The target is a DUF3224 domain-containing protein from Actinomycetes.

Target sequence: MRASGTFIVADFTPSPVPSPTIETATPVGLATMGKQFEGEVTGRATTLFTAAFDQSTGTGTYVAMESFEGSLHDRSGTFNFAHSATTTGEDRQHELFVIVPGSGTGDLAGITGSGGIAVDPDGTHRIWFDYT

Starting binder sequence: SRKEREVRNLEFLVRTSEAGFQMPMSLLGPEPPEEGMNSPNARRSREMKRELREQFRRFMRRLRAELRRAIERYRRSRENGGDDD

Structure prediction before any mutation:
Amino acid sequence: MRASGTFIVADFTPSPVPSPTIETATPVGLATMGKQFEGEVTGRATTLFTAAFDQSTGTGTYVAMESFEGSLHDRSGTFNFAHSATTTGEDRQHELFVIVPGSGTGDLAGITGSGGIAVDPDGTHRIWFDYT
Amino acid sequence: SRKEREVRNLEFLVRTSEAGFQMPMSLLGPEPPEEGMNSPNARRSREMKRELREQFRRFMRRLRAELRRAIERYRRSRENGGDDD
């Protein structure tokens, strides 16, 4: 089963990184943000986000854990999904996108699967879930 | 000292917050050009990025103000012959 939607990002808030930390060439950051979904995916998510990023080259890797509340088609409830990617500028490599098993509630209880995200040339952010 | 650790922690937070902001902005893709791409979606994307930048600037102003206050507390404690940490 696939549900596809678009989203916008809001409320981006950097968070403290516990100190002291091991210094590397790419400082590690933490942040939270909100997402609002439209389409076959409707609702919202809160995102816990971490990344190591080199601004001079545009290269970095992120990991995100999402808490979703809303609907996939006609199934309503909550679940977690995690995703990550590496970029060297405008690409996405080494992608991971997984629905966290056992995280579903309501009509989404027992949900499992994968999915992805992308950005269209016009700046539209797309998401899809491939789920059962 | 406790006050010295507070200053170092805030300086680290400033650096990591700036780094952490650029990665999400990069992942949101390039900002659509206003010339030749003025669909409702392109306008929404530009507005979203503008709003995120404004939110980040506001956050950094508050964080830097907190850092300035922490530096002043540390400086005063040194001028008064130190205090208990």
């Amino acid at each position: 089963m696939r549900a596809s939607g678009t989203f916008i990002v809001a409320d981006f808030t950097p968070s403290p990184v516990p100190s002291p930390t091991i210094e590397t060439a790419t400082p590690v950051g933490l942040a939270t943000m909100g997402k609002q979904f439209e389409g076959e995916v409707t609702g919202r998510a809160t995102t816990l986000f971490t990344a190591a990023f080199d601004q001079s080259t545009g290269t970095g890797t992120y990991v995100a854990m999402e808490s979703f509340e809303g609907s996939l088609h006609d199934r309503s409830g909550t679940f977690n999904f995690a995703h990550s990617a590496t970029t060297t500028g405008e690409d996405r490599q080494h992608e991971l996108f997984v629905i966290v098993p056992g995280s579903g509630t309501g009509d989404l209880a027992g949900i499992t699967g994968s999915g992805g995200i992308a950005v269209d040339p016009d700046g539209t952010h797309r998401i899809w879930f491939d789920y059962t | 000292s406790r006050k010295e650790r507070e200053v170092r922690n805030l300086e680290f937070l400033v650096r990591t917050s700036e780094a952490g902001f650029q990665m999400p902005m990069s992942l949101l893709g390039p900002e659509p050009p206003e010339e030749g791409m003025n669909s409702p979606n392109a306008r929404r994307s530009r507005e979203m990025k503008r709003e995120l930048r404004e939110q980040f600037r506001r956050f950094m102003r508050r964080l830097r103000a907190e850092l300035r206050r922490a530096i002043e507390r540390y400086r005063r404690s040194r001028e008064n012959g130190g205090d208990d940490d």

All structures and effects described here are computational predictions, and none has been confirmed by experiment.

The first variant carries A19S, in helix 1 of the binder, and is predicted to leave binding about the same. Alanine only grazes target P27, F53 and Q55. Serine adds a hydroxyl that hydrogen bonds to the backbone of target P27, but this brings no evident benefit, so the starting design remains the parent sequence.

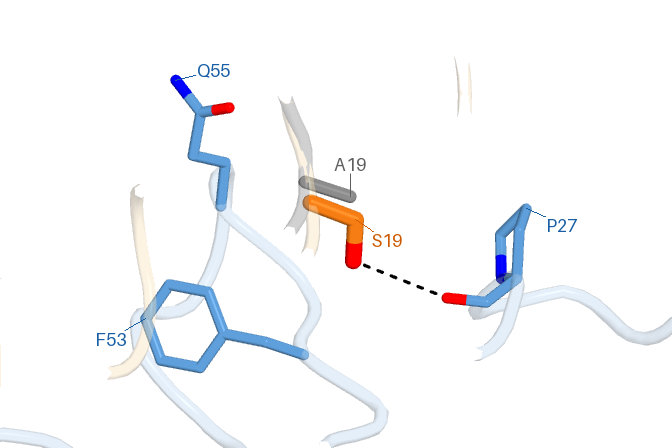
A19S beside target P27, F53 and Q55, with the old side chain in gray, the new one in orange and target residues in blue. Only one of the repeated predictions is pictured each time, with dashes for its possible hydrogen bonds; the text follows the consensus of the predictions, so the two can differ.

Q22L, also in helix 1, is expected neither to help nor to hurt. Glutamine lies against target F53 and Q55. Leucine would offer a purely hydrophobic surface there, but its placement is uncertain, and the replacement is not kept.

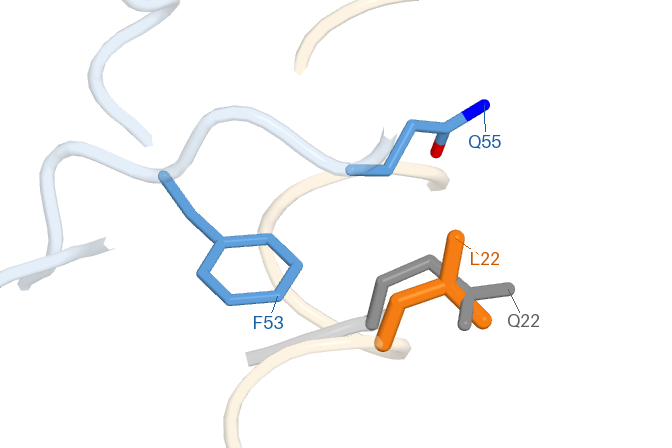
Q22L with target F53 and Q55.

In helix 2, the predicted effect of F56V is neutral. The phenylalanine ring rests on target P14, while the smaller valine cannot be placed reliably. The result suggests that this ring contact is dispensable in the starting design, though F56 stays.

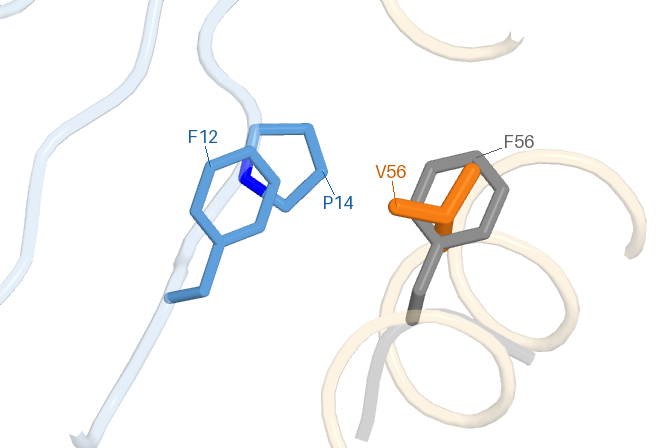
F56V near target F12 and P14.

The helix 1 replacement L28T is predicted to weaken binding and is dropped. Leucine sits against target H125. Threonine is shorter, more polar and less favorable in a helix, any of which could contribute, but the modelled structure is too uncertain to say which.

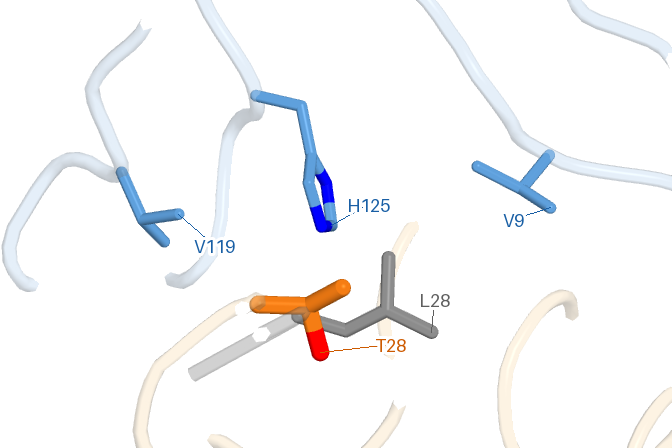
L28T among target V9, V119 and H125.

With S26R in helix 1, predicted binding hardly changes. Serine touches target F53 and hydrogen bonds to the backbone of target G89, whereas arginine keeps only the F53 contact. Its longer side chain may make up for the missing bond, but it is not adopted.

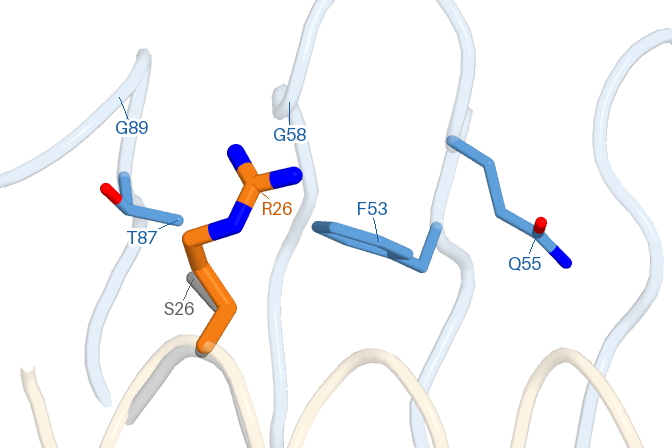
S26R with target F53, Q55, G58, T87 and G89.

Combining S17A in helix 1, M37Q in the connecting loop and S45A in helix 2 has no clear predicted effect. The original residues meet target P14, D122 and G123, respectively, with binder S45 hydrogen bonding to the G123 backbone. The new side chains have no dependable positions, and the parent sequence stands.

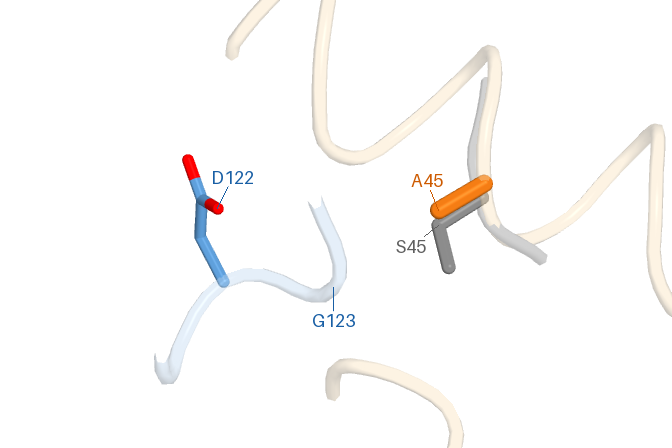
S45A beside target D122 and G123.

A variant joining S26R with the helix 2 replacements S45A and M48Q is expected to bind about as well as the parent sequence. The serines it removes bond to the backbones of target G89 and G123, and the methionine lies against target I8, V9 and H125. The new arrangement is unclear, so little can be inferred about any single position. None of the three is retained.

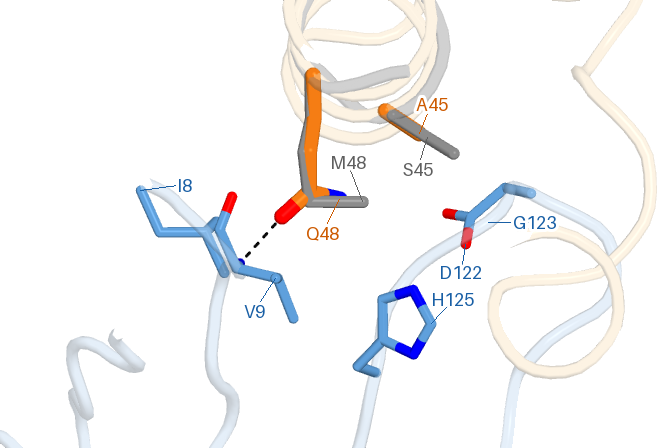
M48Q and S45A with target I8, V9, D122, G123 and H125.

Together, A19G in helix 1 and A42L and F56M in helix 2 are predicted to impair binding. Both alanines make only glancing contact, binder A42 with target D122, while binder F56 meets target P14. Glycine might destabilize helix 1, but without a reliable structure or separate tests the cause stays open. The variant is discarded.

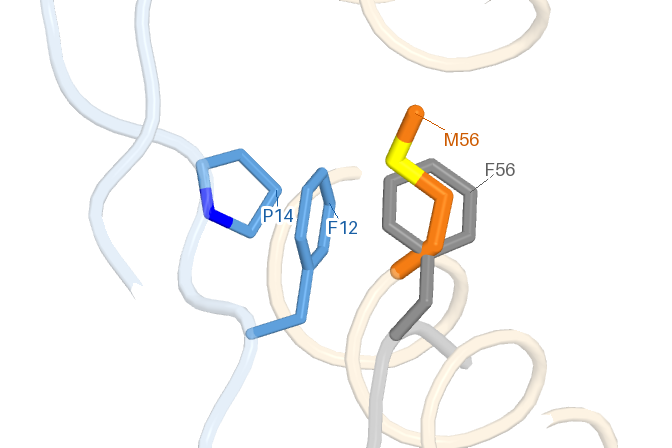
F56M near target F12 and P14.

N9D, in helix 1, is predicted to improve binding. Asparagine hydrogen bonds to target S19, whereas the negatively charged aspartate has no consistent partner in this variant. Farther away, binder L27 gains contact with target T87, and binder P30 with target E90. The local contacts do not explain the gain, but D9 enters the parent sequence.

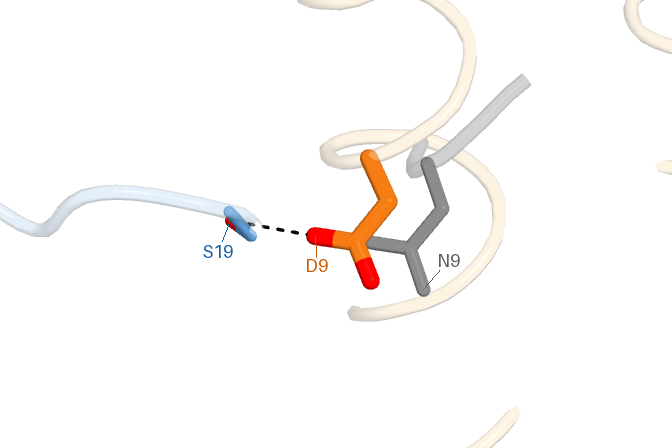
N9D beside target S19.

The helix 1 replacements E11Q, M23L and S26Q are jointly predicted to strengthen binding. Position 11 has no lasting target contact with either side chain. Binder M23 spreads across target F49, A51, F53, G60, T61, Y62 and T87, while L23 touches just F53 and Y62. Q26 preserves serine's contacts with target F53 and G89 and also hydrogen bonds to the backbone of target G58. Elsewhere, binder T16 shifts from target V28 to G29, and binder P24 and F56 lose target M33 and P14, respectively. Glutamine's longer reach and bridging amide offer a plausible explanation, though its contribution is not isolated. All three replacements are carried forward.

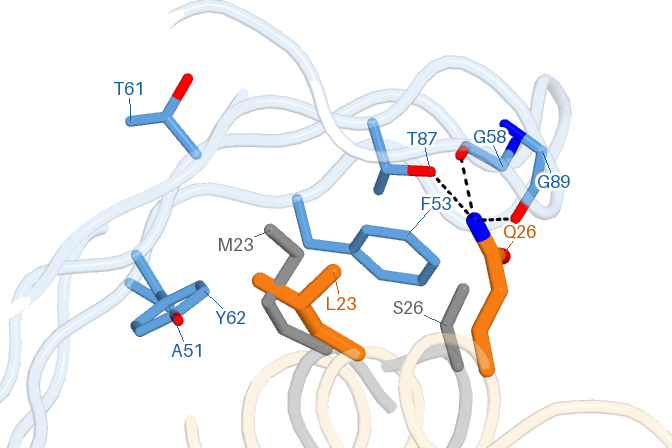
M23L and S26Q with target A51, F53, G58, T61, Y62, T87 and G89.

For K49F in helix 2, the predicted effect is strongly negative. Neither side chain engages the target consistently. Binder L28 gains target V9, binder T16 loses target G29, and binder F56 moves from target F12 to P14. These shifts do not readily explain so large a loss; perhaps exchanging a charged residue for a bulky hydrophobic one disturbs how the helices sit. K49 stays.

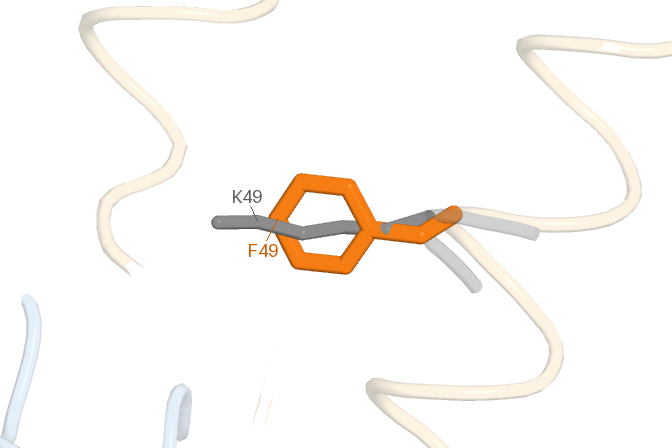
K49F, with no target residue near enough to be drawn.

D9N, F12S and L28F, all in helix 1, are expected to hurt greatly in combination. In the current parent sequence, D9 does hydrogen bond to target S19, through that residue's side chain and backbone, and binder F12 covers target V17, S19, P20 and P27. Neither N9 nor S12 maintains these contacts. F28 touches target V9 and H125 but lacks the hydrogen bond from the L28 backbone to H125. Any of these losses could matter, and the variant is rejected.

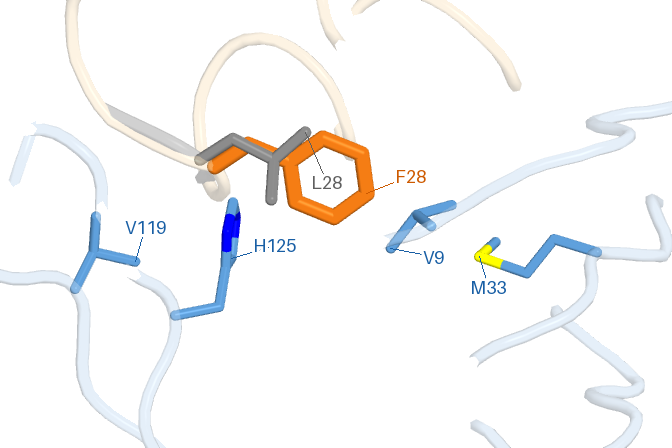
L28F among target V9, M33, V119 and H125.

On its own, the binder replacement F12V is predicted to weaken binding. Valine fails to hold the target loop surface formed by V17, S19, P20 and P27. Binder D9 also loses its bond to the target S19 side chain, and binder T16 loses target P27 and G29. Aromatic rings pack well against prolines, so binder F12, which is retained, probably steadies this part of the interface.

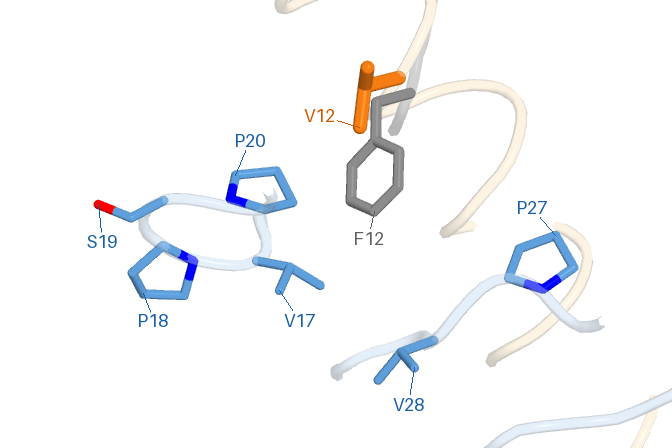
F12V against target V17, P18, S19, P20, P27 and V28.

S45A alone has a negative predicted effect and is set aside. Alanine still touches target G123 but has no hydroxyl to bond to its backbone. That bond seems useful in this parent sequence, although the earlier neutral combinations containing S45A suggest that its loss can be masked.

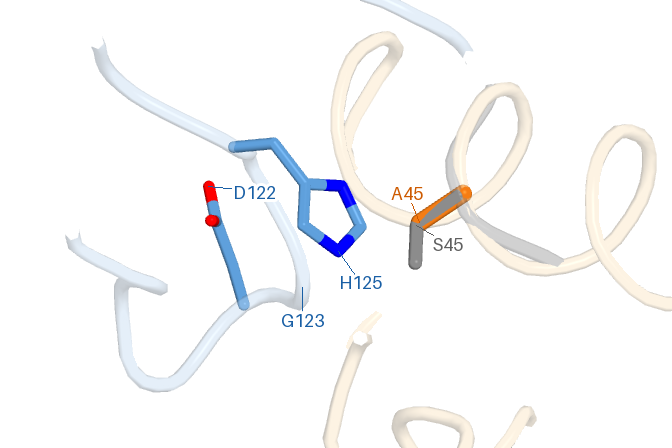
S45A with target D122, G123 and H125.

By itself, M48Q is predicted to impair binding severely. Methionine fits against target I8, V9 and H125, while glutamine's position is unresolved. A polar amide probably suits this largely hydrophobic patch poorly, and M48 stays. The same replacement was tolerated alongside S26R and S45A in the starting design, so its cost appears to depend on the surrounding sequence.

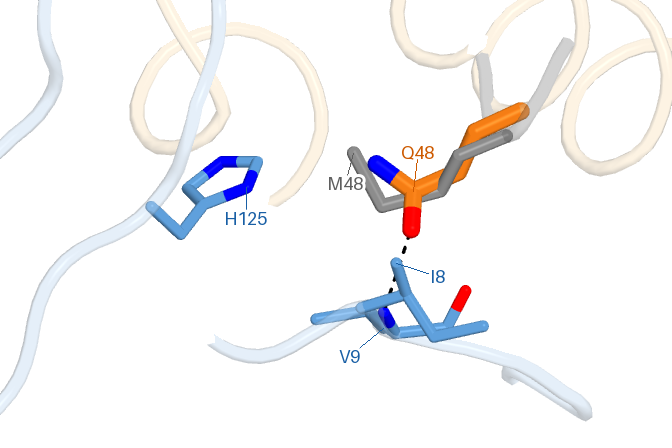
M48Q beside target I8, V9 and H125.

A variant with P24L in helix 1 and S45A and E51R in helix 2 is predicted to strengthen binding greatly. Proline contacts target F12 and F49, whereas leucine contacts target F12 and M33. Binder L23 and L27 pick up target F49 while giving up target Y62 and T87, respectively. A45 again lacks the bond to target G123, and position 51 has no regular partner before or after. Leucine may fill the hydrophobic surface better and, unlike proline, can donate a backbone hydrogen bond within the helix. Still, the charge reversal at position 51 could also contribute. All three replacements join the parent sequence, including S45A, which was unfavorable alone.

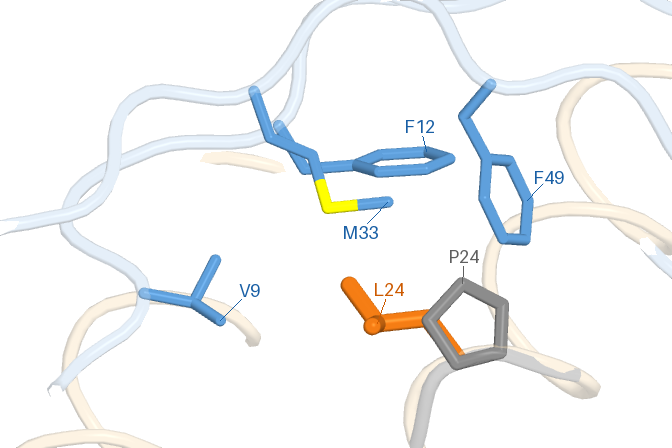
P24L among target V9, F12, M33 and F49.

T16V, in helix 1, leaves predicted binding essentially unchanged. Threonine and valine have similar shapes, and both lie against target P27, V28 and G29. This suggests that packing matters more here than the hydroxyl does. T16 is kept.

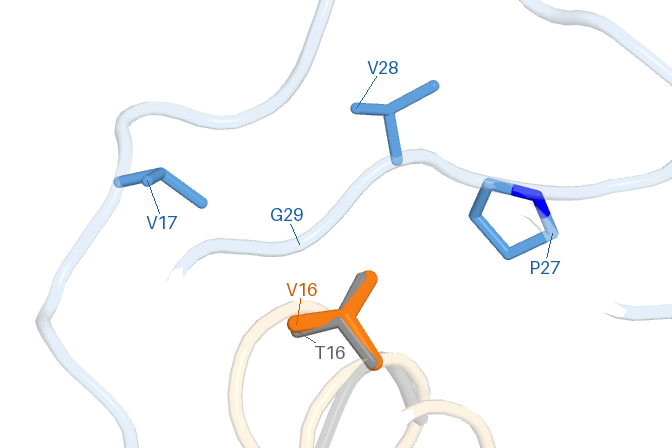
T16V with target V17, P27, V28 and G29.

The predicted effect of T16L with the helix 2 replacements A42H and Q55H is negligible. L16 keeps threonine's partners, and H42 makes fuller contact with target D122 than alanine does. H55 still touches target D11 but hydrogen bonds to target T13 instead of the target F12 backbone. New bonds form elsewhere, while binder D9 and F12 lose some contact around target S19. Gains and losses may cancel, and the parent sequence is unchanged.

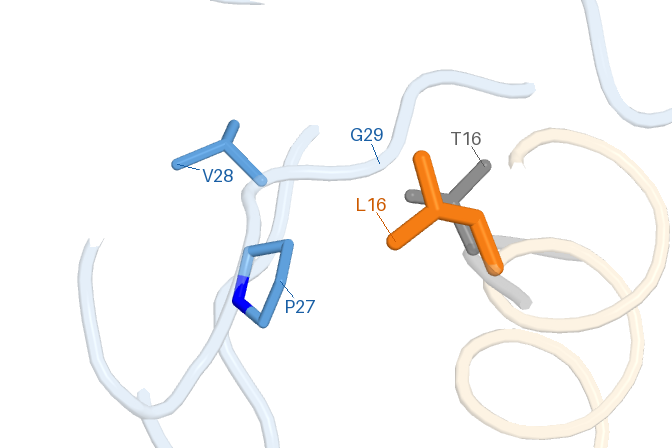
T16L against target P27, V28 and G29.

K3S, D9N and L23M, all in helix 1, are together expected to make little difference. Position 3 forms no persistent target contact, and N9 bonds to target S19 just as D9 does. M23 keeps target F53 and trades target F49 for G60, T61 and Y62. Positions 9 and 23 thus appear to tolerate their original residues in this setting, but the variant is not adopted.

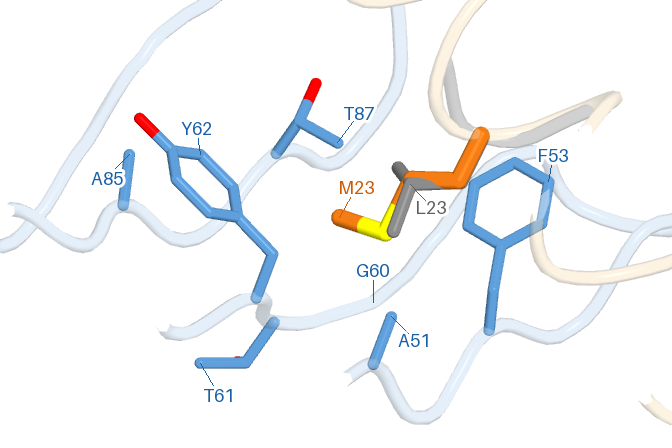
L23M with target A51, F53, G60, T61, Y62, A85 and T87.

The best design overall carries N9D, E11Q, M23L, P24L, S26Q, S45A and E51R. It is predicted to bind far better than the starting design, with a confidently modelled interface.

Final binder sequence: SRKEREVRDLQFLVRTSEAGFQLLMQLLGPEPPEEGMNSPNARRAREMKRRLREQFRRFMRRLRAELRRAIERYRRSRENGGDDD

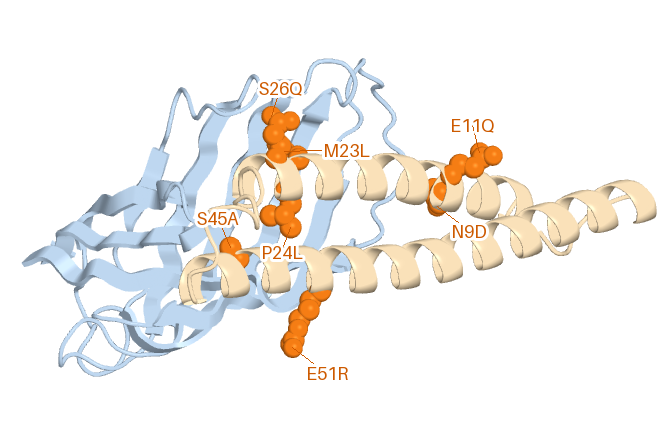
The final complex, with the target in pale blue, the binder in pale orange and side chains that differ from the start as orange spheres.

For this target, the predictions favor a hydrophobic stretch of helix 1, with binder F21, L23, L24 and L27 covering target F12, M33, F49, F53 and Y62. Leucine at position 24 and glutamine at position 26, which bonds to target G58, T87 and G89, each belong to a favorable combination, though neither was tested alone. Beside this core, the predictions favor an aromatic ring at binder position 12 against the target's proline-rich loop, leucine at 28 against target H125, and methionine at 48 against target I8, V9 and H125.

Aspartate at binder position 9 suits target S19, although asparagine can make the same bonds. Binder position 16 appears to accept threonine or an aliphatic side chain, and position 23 leucine or methionine. The predictions argue against shrinking binder F12, putting polar residues at 28 or 48, and replacing K49 with phenylalanine. Removing the hydroxyl at binder position 45 also carries a predicted cost, one that favorable replacements elsewhere can outweigh.